Interviewer: The target is a heavy metal-binding protein from Gemmatimonadota: MPRQRIHVQLDGLVAVHAVRAVWTALGAVPGVLSAEVTMQGAVLEVEGDLDRPALDAALDAAGVSVRSIRVEARVLPIL

The starting nanobody, numbered sequentially, is: EVQLVESGGGVVQPGGSLRLSCVASRISFGLSSMAWYRQTPGNQRDWLATIFGFGPTKYADSVKGRFTVSRDNAKNTVYLQMNSLRPEDTALYYCRDSFSEYWGQGTLVTVSS

The two are predicted to dock like this:
């Protein structure tokens, strides 16, 4: 199955409680297998296509929104 | 790059239990998720479970209800508790964080009667 690394810039990520809420939101998004979260945004590892409406809805509940998305050009090998 | 060392593999009978450990070389609480995979010869690595920052977990359907992932941040360690083991769970088990580009050697689990 194809996997993608997706870089997400976030608005509204201004405090530690927002970071915790983002982690909860990411756990609810279908297909997200792993993630890294910083004060600048998130990097997601997704199986298949990113469900952008699900991501937007989950992040909105956390008080943050997507500023931009970049799909990394190289698919990481799973060997 | 994060160094991850898997341990706790061994030989168990069907229905048995085993707990795997994954020790990380860096402290990254709340910044990255940790995940478990397994691989049989000739196949791609299968994702099994992820523990996200601050505790949310996800599981593959094949292990849901039998495996539990957990984290002890004070020890920089992630665990995979495996219960009700079956012969098809025989595999090389790996842990990985979201930063790692490479796989370690893994820990071997053999379930045989």

Designer: All structures and binding changes here are computed, not measured.

Interviewer: Would L31F with S33Y, in CDR1, make a stronger or a weaker candidate?

Designer: Much weaker, the prediction says. Binder Leu31 and Ser33 form backbone hydrogen bonds with target strand residues Val37 and Ala35, respectively. The mutant has no reliable pose. Aromatic rings may crowd that pairing, but neither mutation can be singled out.

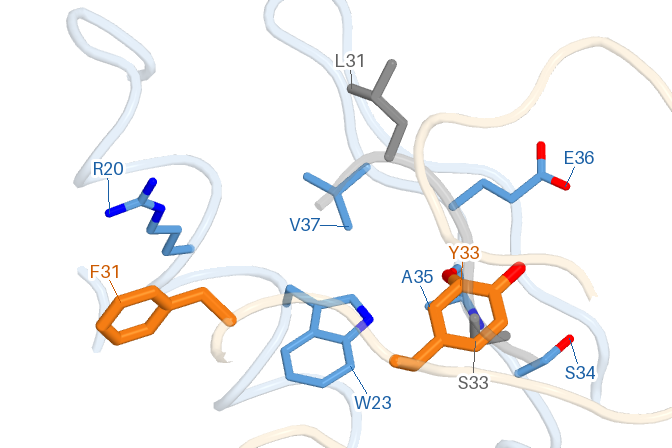
L31F and S33Y near target Trp23, Ala35 and Val37, with old side chains gray, new ones orange and target residues blue. The close-ups each come from a single predicted structure, whose polar contacts are dashed; the text counts only contacts that most of the models share.

Interviewer: If the binder carried F99L, in CDR3, would binding get stronger?

Designer: Yes, much stronger by prediction. Binder Phe99 rests against target Glu36, whereas leucine also reaches Arg5, Ser34, Ala35, Val43 and Glu45, and its backbone hydrogen-bonds to Arg5. A branched side chain seems to fit these strands better than a flat ring. This becomes the working design.

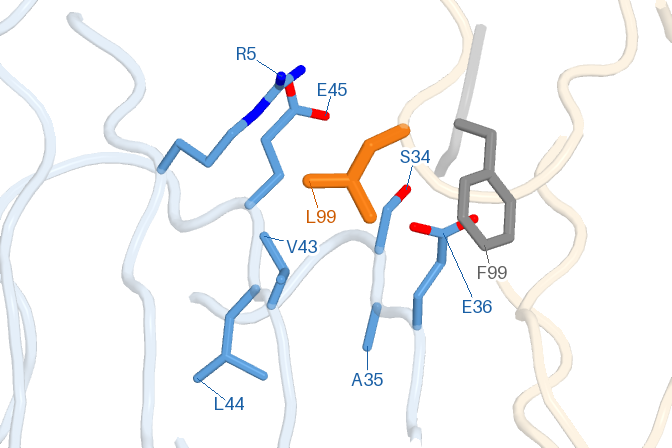
F99L among target Arg5, Glu36, Val43 and Glu45.

Interviewer: Does S32R with T50L leave binding intact?

Designer: No, predicted binding suffers badly. Binder Ser32 lies at the edge of contact with target Trp23, Ala35 and Glu36, while Thr50 in CDR2 hydrogen-bonds to the backbone of target Leu33. Arginine adds bulk and leucine removes a hydroxyl. Either could matter, and the mutant cannot be placed confidently.

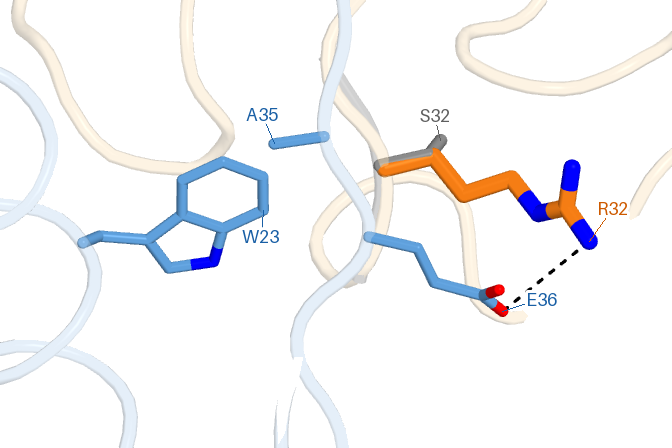
S32R beside target Trp23, Ala35 and Glu36.

Interviewer: Will the target be bound less tightly after L31S with S33D?

Designer: Yes, far less tightly in the model. Binder Ser33 sits against target Trp23 and offers its hydroxyl to the Ala35 backbone. Aspartate cannot donate that hydrogen bond and might bury a charge, though no dependable pose emerges to show what either new residue does.

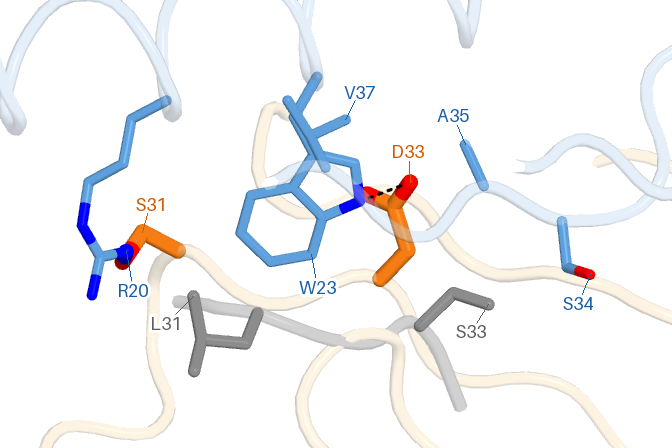
L31S and S33D near target Trp23, Ala35 and Val37.

Interviewer: Is F54L with L99F a stronger or a weaker candidate?

Designer: Much weaker, as computed. Binder Phe54, in CDR2, covers Val16, Arg20 and Trp23 on the target helix, and the mutant's placement is uncertain. Restoring Phe99 undoes the earlier gain, so the cost of Leu54 itself is unclear.

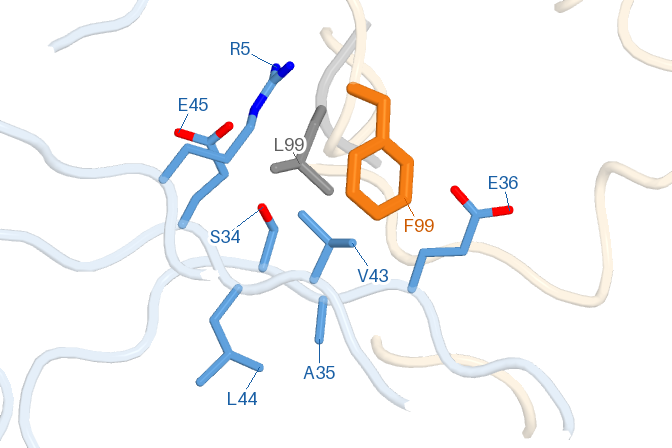
L99F among target Arg5, Glu36, Val43 and Glu45.

Interviewer: With S32A, would binding get stronger?

Designer: No, it is predicted to weaken. Alanine grazes the same target residues as serine. Nearby, target Ser34 loses contact with binder Ser98 and Leu99 but gains it with Phe52, a shuffle that does not clearly explain the decline.

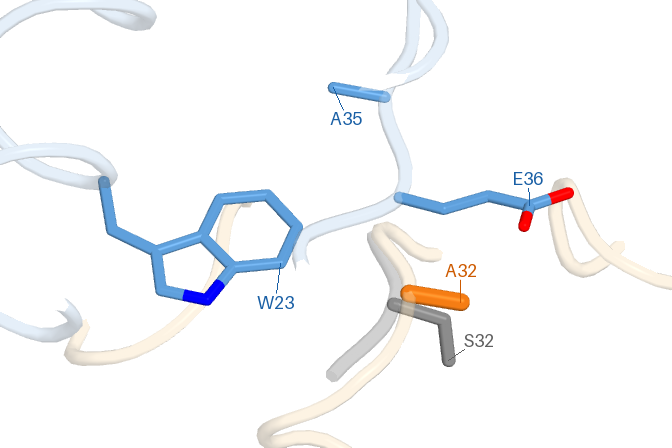
S32A beside target Trp23, Ala35 and Glu36.

Interviewer: Does L31S alone leave binding intact?

Designer: Yes, and predicted binding improves, so it joins F99L in the working design. The backbone bond to target Val37 persists, and the contacts offer no explanation, though serine may suit an exposed spot better. This points to S33D as the problem in the earlier pair.

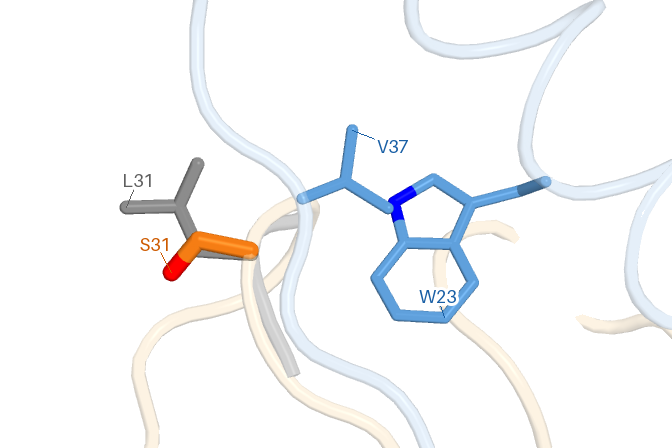
L31S near target Trp23 and Val37.

Interviewer: Will the target be held less tightly after F54Q?

Designer: Yes, the predicted loss is large. Glutamine still lies against target Arg20 and Trp23, but a polar amide probably replaces an aromatic face poorly. Farther away, binder Ser98 loses its hold on target Glu36, and the Leu99 side chain leaves target Arg5.

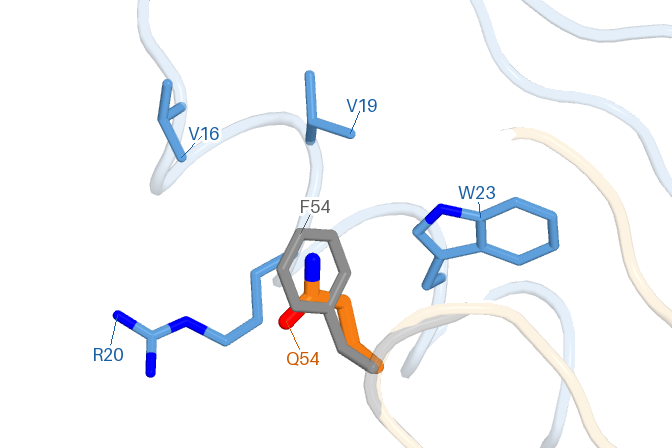
F54Q against target Val16, Arg20 and Trp23.

Interviewer: Would G53L make a stronger or a weaker candidate?

Designer: A far weaker one, by prediction. Binder Gly53 only brushes target Trp23, yet with leucine no convincing complex forms. CDR2 may need glycine's small size or backbone freedom here.

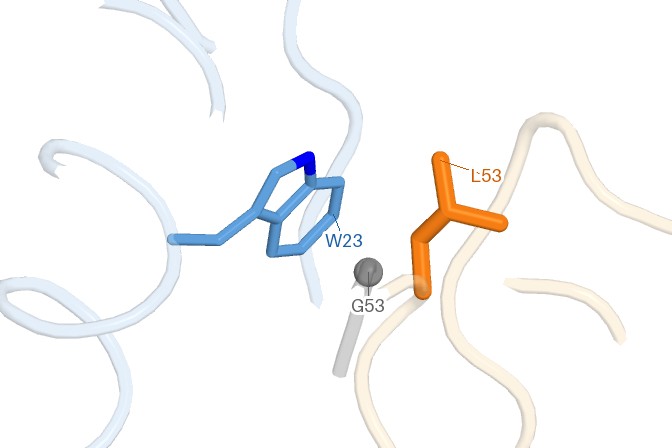
G53L, laid onto the earlier design's pose, beside target Trp23.

Interviewer: If the binder carried S32A now, alongside Ser31, would binding get stronger?

Designer: No, it is expected to stay about the same, and the working design keeps Ser32. Both residues skim target Trp23, Ala35 and Glu36. Alanine's earlier cost apparently depends on its neighbor at position 31.

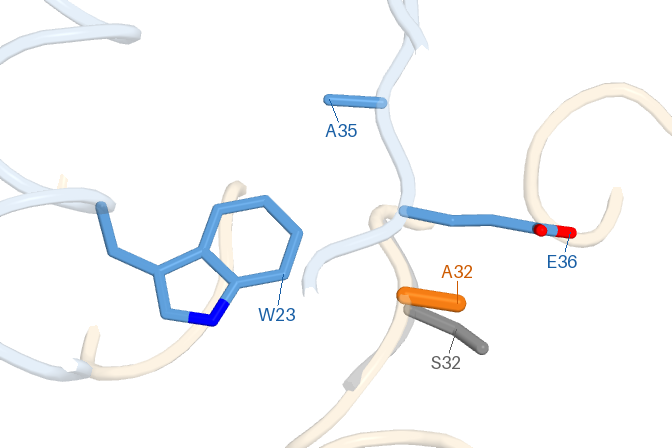
S32A near target Trp23, Ala35 and Glu36.

Interviewer: Does S32M with F54I leave binding intact?

Designer: No, modelled binding is severely impaired, with no trustworthy pose. Methionine may be too long for the space by target Ala35, and isoleucine removes the ring lying on target Arg20 and Trp23. Their effects cannot be separated.

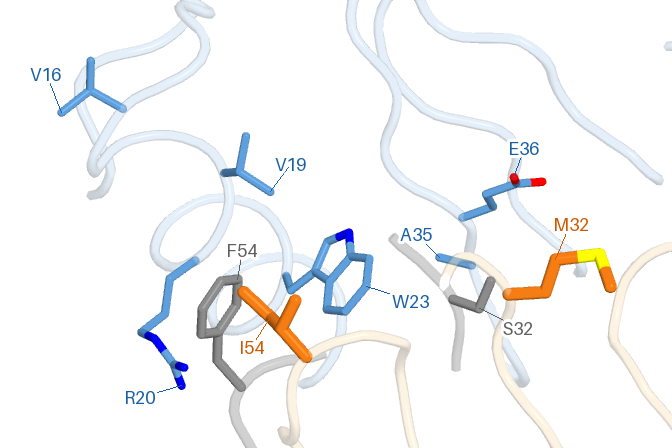
S32M and F54I near target Arg20, Trp23 and Glu36.

Interviewer: Will the target be bound less tightly after P56W?

Designer: Yes, far less tightly, the model suggests. Binder Pro56 makes only glancing contact with target Trp23 and Thr24, and the mutant's position is unresolved. Proline may shape CDR2, or tryptophan may not fit beside the helix.

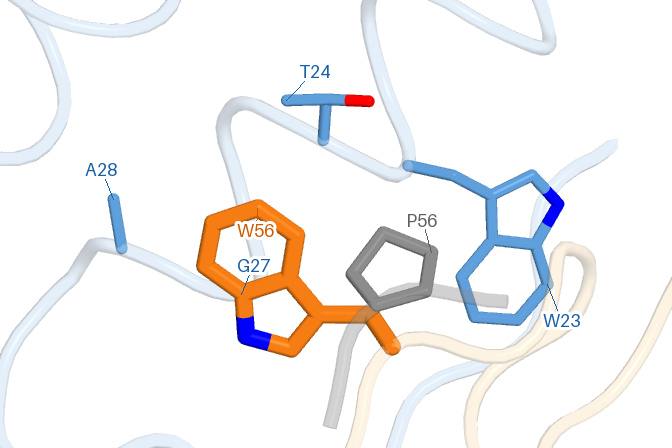
P56W near target Trp23, Thr24 and Gly27.

Interviewer: Would S98Y, in CDR3, be a stronger or a weaker candidate?

Designer: Much weaker in prediction. Binder Ser98 hydrogen-bonds to target Glu36 and, through its backbone, Ser34. Tyrosine spreads across the target strands, reaching Val43, Leu44 and Glu45 and bonding to Arg5, but binder Leu99 loses target Arg5 and Ala35. The ring appears to compete for leucine's place.

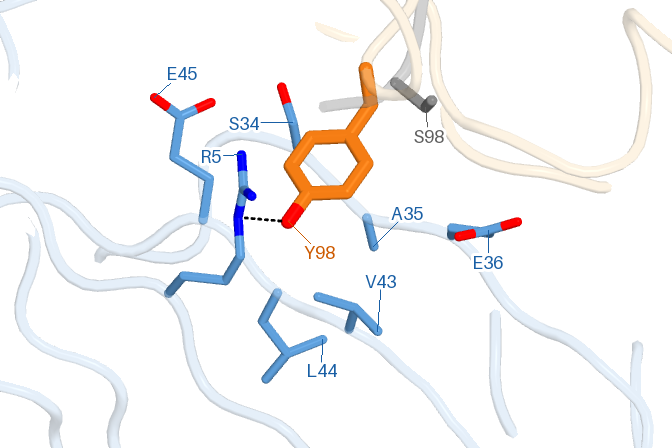
S98Y among target Arg5, Glu36, Val43 and Glu45.

Interviewer: With G53M and F54Y, would binding get stronger?

Designer: No, it is computed to weaken sharply. Methionine settles on target Trp23, and tyrosine keeps the contacts with Arg20 and Trp23. However, binder Gly30, Lys58 and Ser98 lose hydrogen bonds to target Trp23, Gly27 and Ser34, respectively. The added bulk may shift the whole binder.

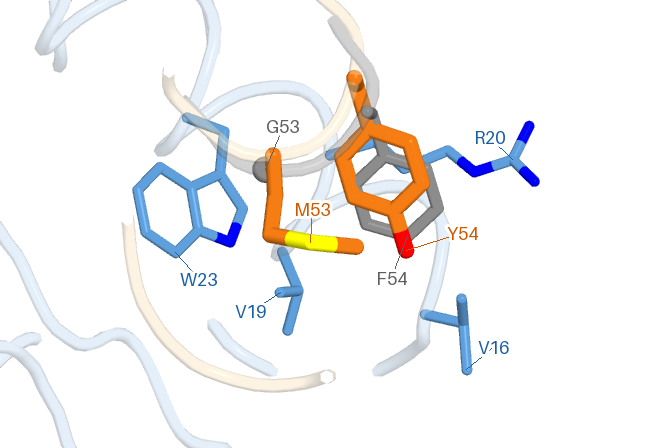
G53M and F54Y against target Val16, Arg20 and Trp23.

Interviewer: Does S32D leave binding intact?

Designer: No, predicted binding drops steeply. Where serine is neutral, aspartate puts a negative charge near target Glu36, so repulsion is a likely cause. Binder Ser98 also loses its contacts with that glutamate.

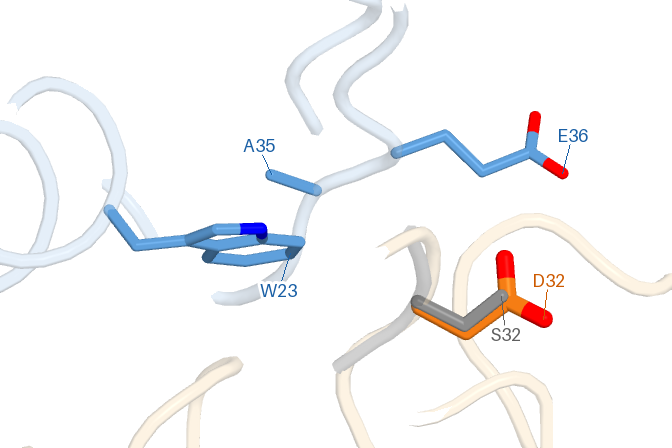
S32D beside target Trp23, Ala35 and Glu36.

Interviewer: Will the target be bound less tightly after S98G with E101D?

Designer: No, more tightly by prediction, and both enter the working design. Glycine gives up serine's hydrogen bonds, but binder Leu99 gains a backbone bond to target Glu36, and Phe54 reaches target Val16. Binder Glu101 has no lasting contact beforehand, and Asp101 only grazes target Arg5. A more flexible CDR3 may settle better, though neither mutation earns the credit alone.

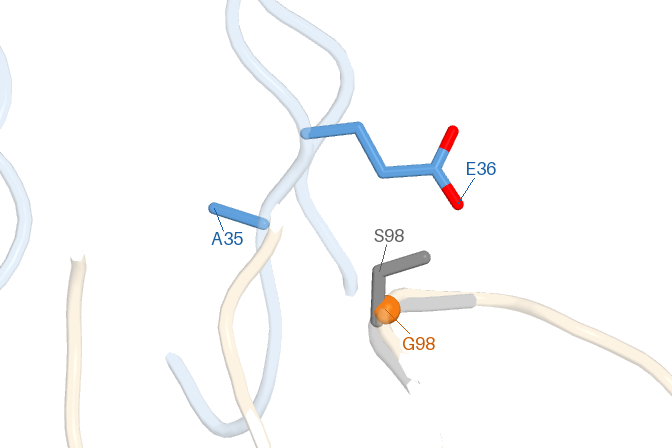
S98G beside target Ala35 and Glu36.

Interviewer: Which design comes out best overall?

Designer: The one carrying L31S, S98G, F99L and E101D, with a confidently modelled interface and far better predicted binding than the start: EVQLVESGGGVVQPGGSLRLSCVASRISFGSSSMAWYRQTPGNQRDWLATIFGFGPTKYADSVKGRFTVSRDNAKNTVYLQMNSLRPEDTALYYCRDGLSDYWGQGTLVTVSS

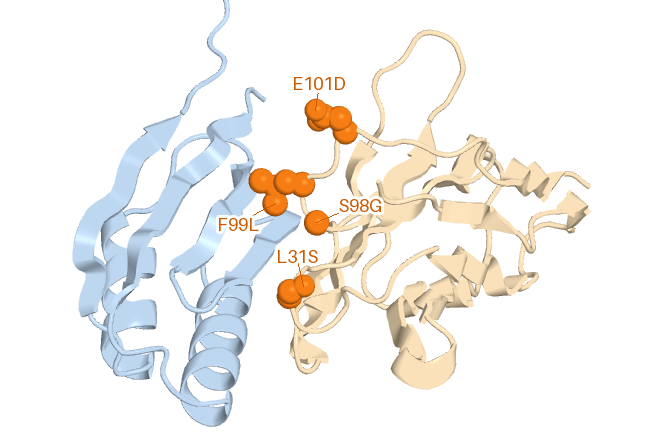
The final complex, with the target pale blue, the binder pale orange and side chains that differ from the start as orange spheres.

Interviewer: What does this target want from a binder?

Designer: The predictions favor leucine at binder position 99, fitted against the target strands, and phenylalanine at 54, on the helix by Arg20 and Trp23. They favor small, neutral residues at binder positions 31 to 33, where the backbone pairs with target Ala35 and Val37, along with Gly53, Pro56 and the combination of Gly98 and Asp101.

Other contacts persist without being tested singly. Binder Trp47 and Thr50 meet target Leu33, Phe52 covers target Trp23, Lys58 bonds to the target backbone, and Arg96 forms a salt bridge with target Glu45.

The predictions argue against negative charge at binder position 32 and probably 33, a polar amide at 54, and bulky side chains at 53, 56 or 98. Extra contacts do not appear to help when they displace Leu99 or disturb the existing hydrogen bonds.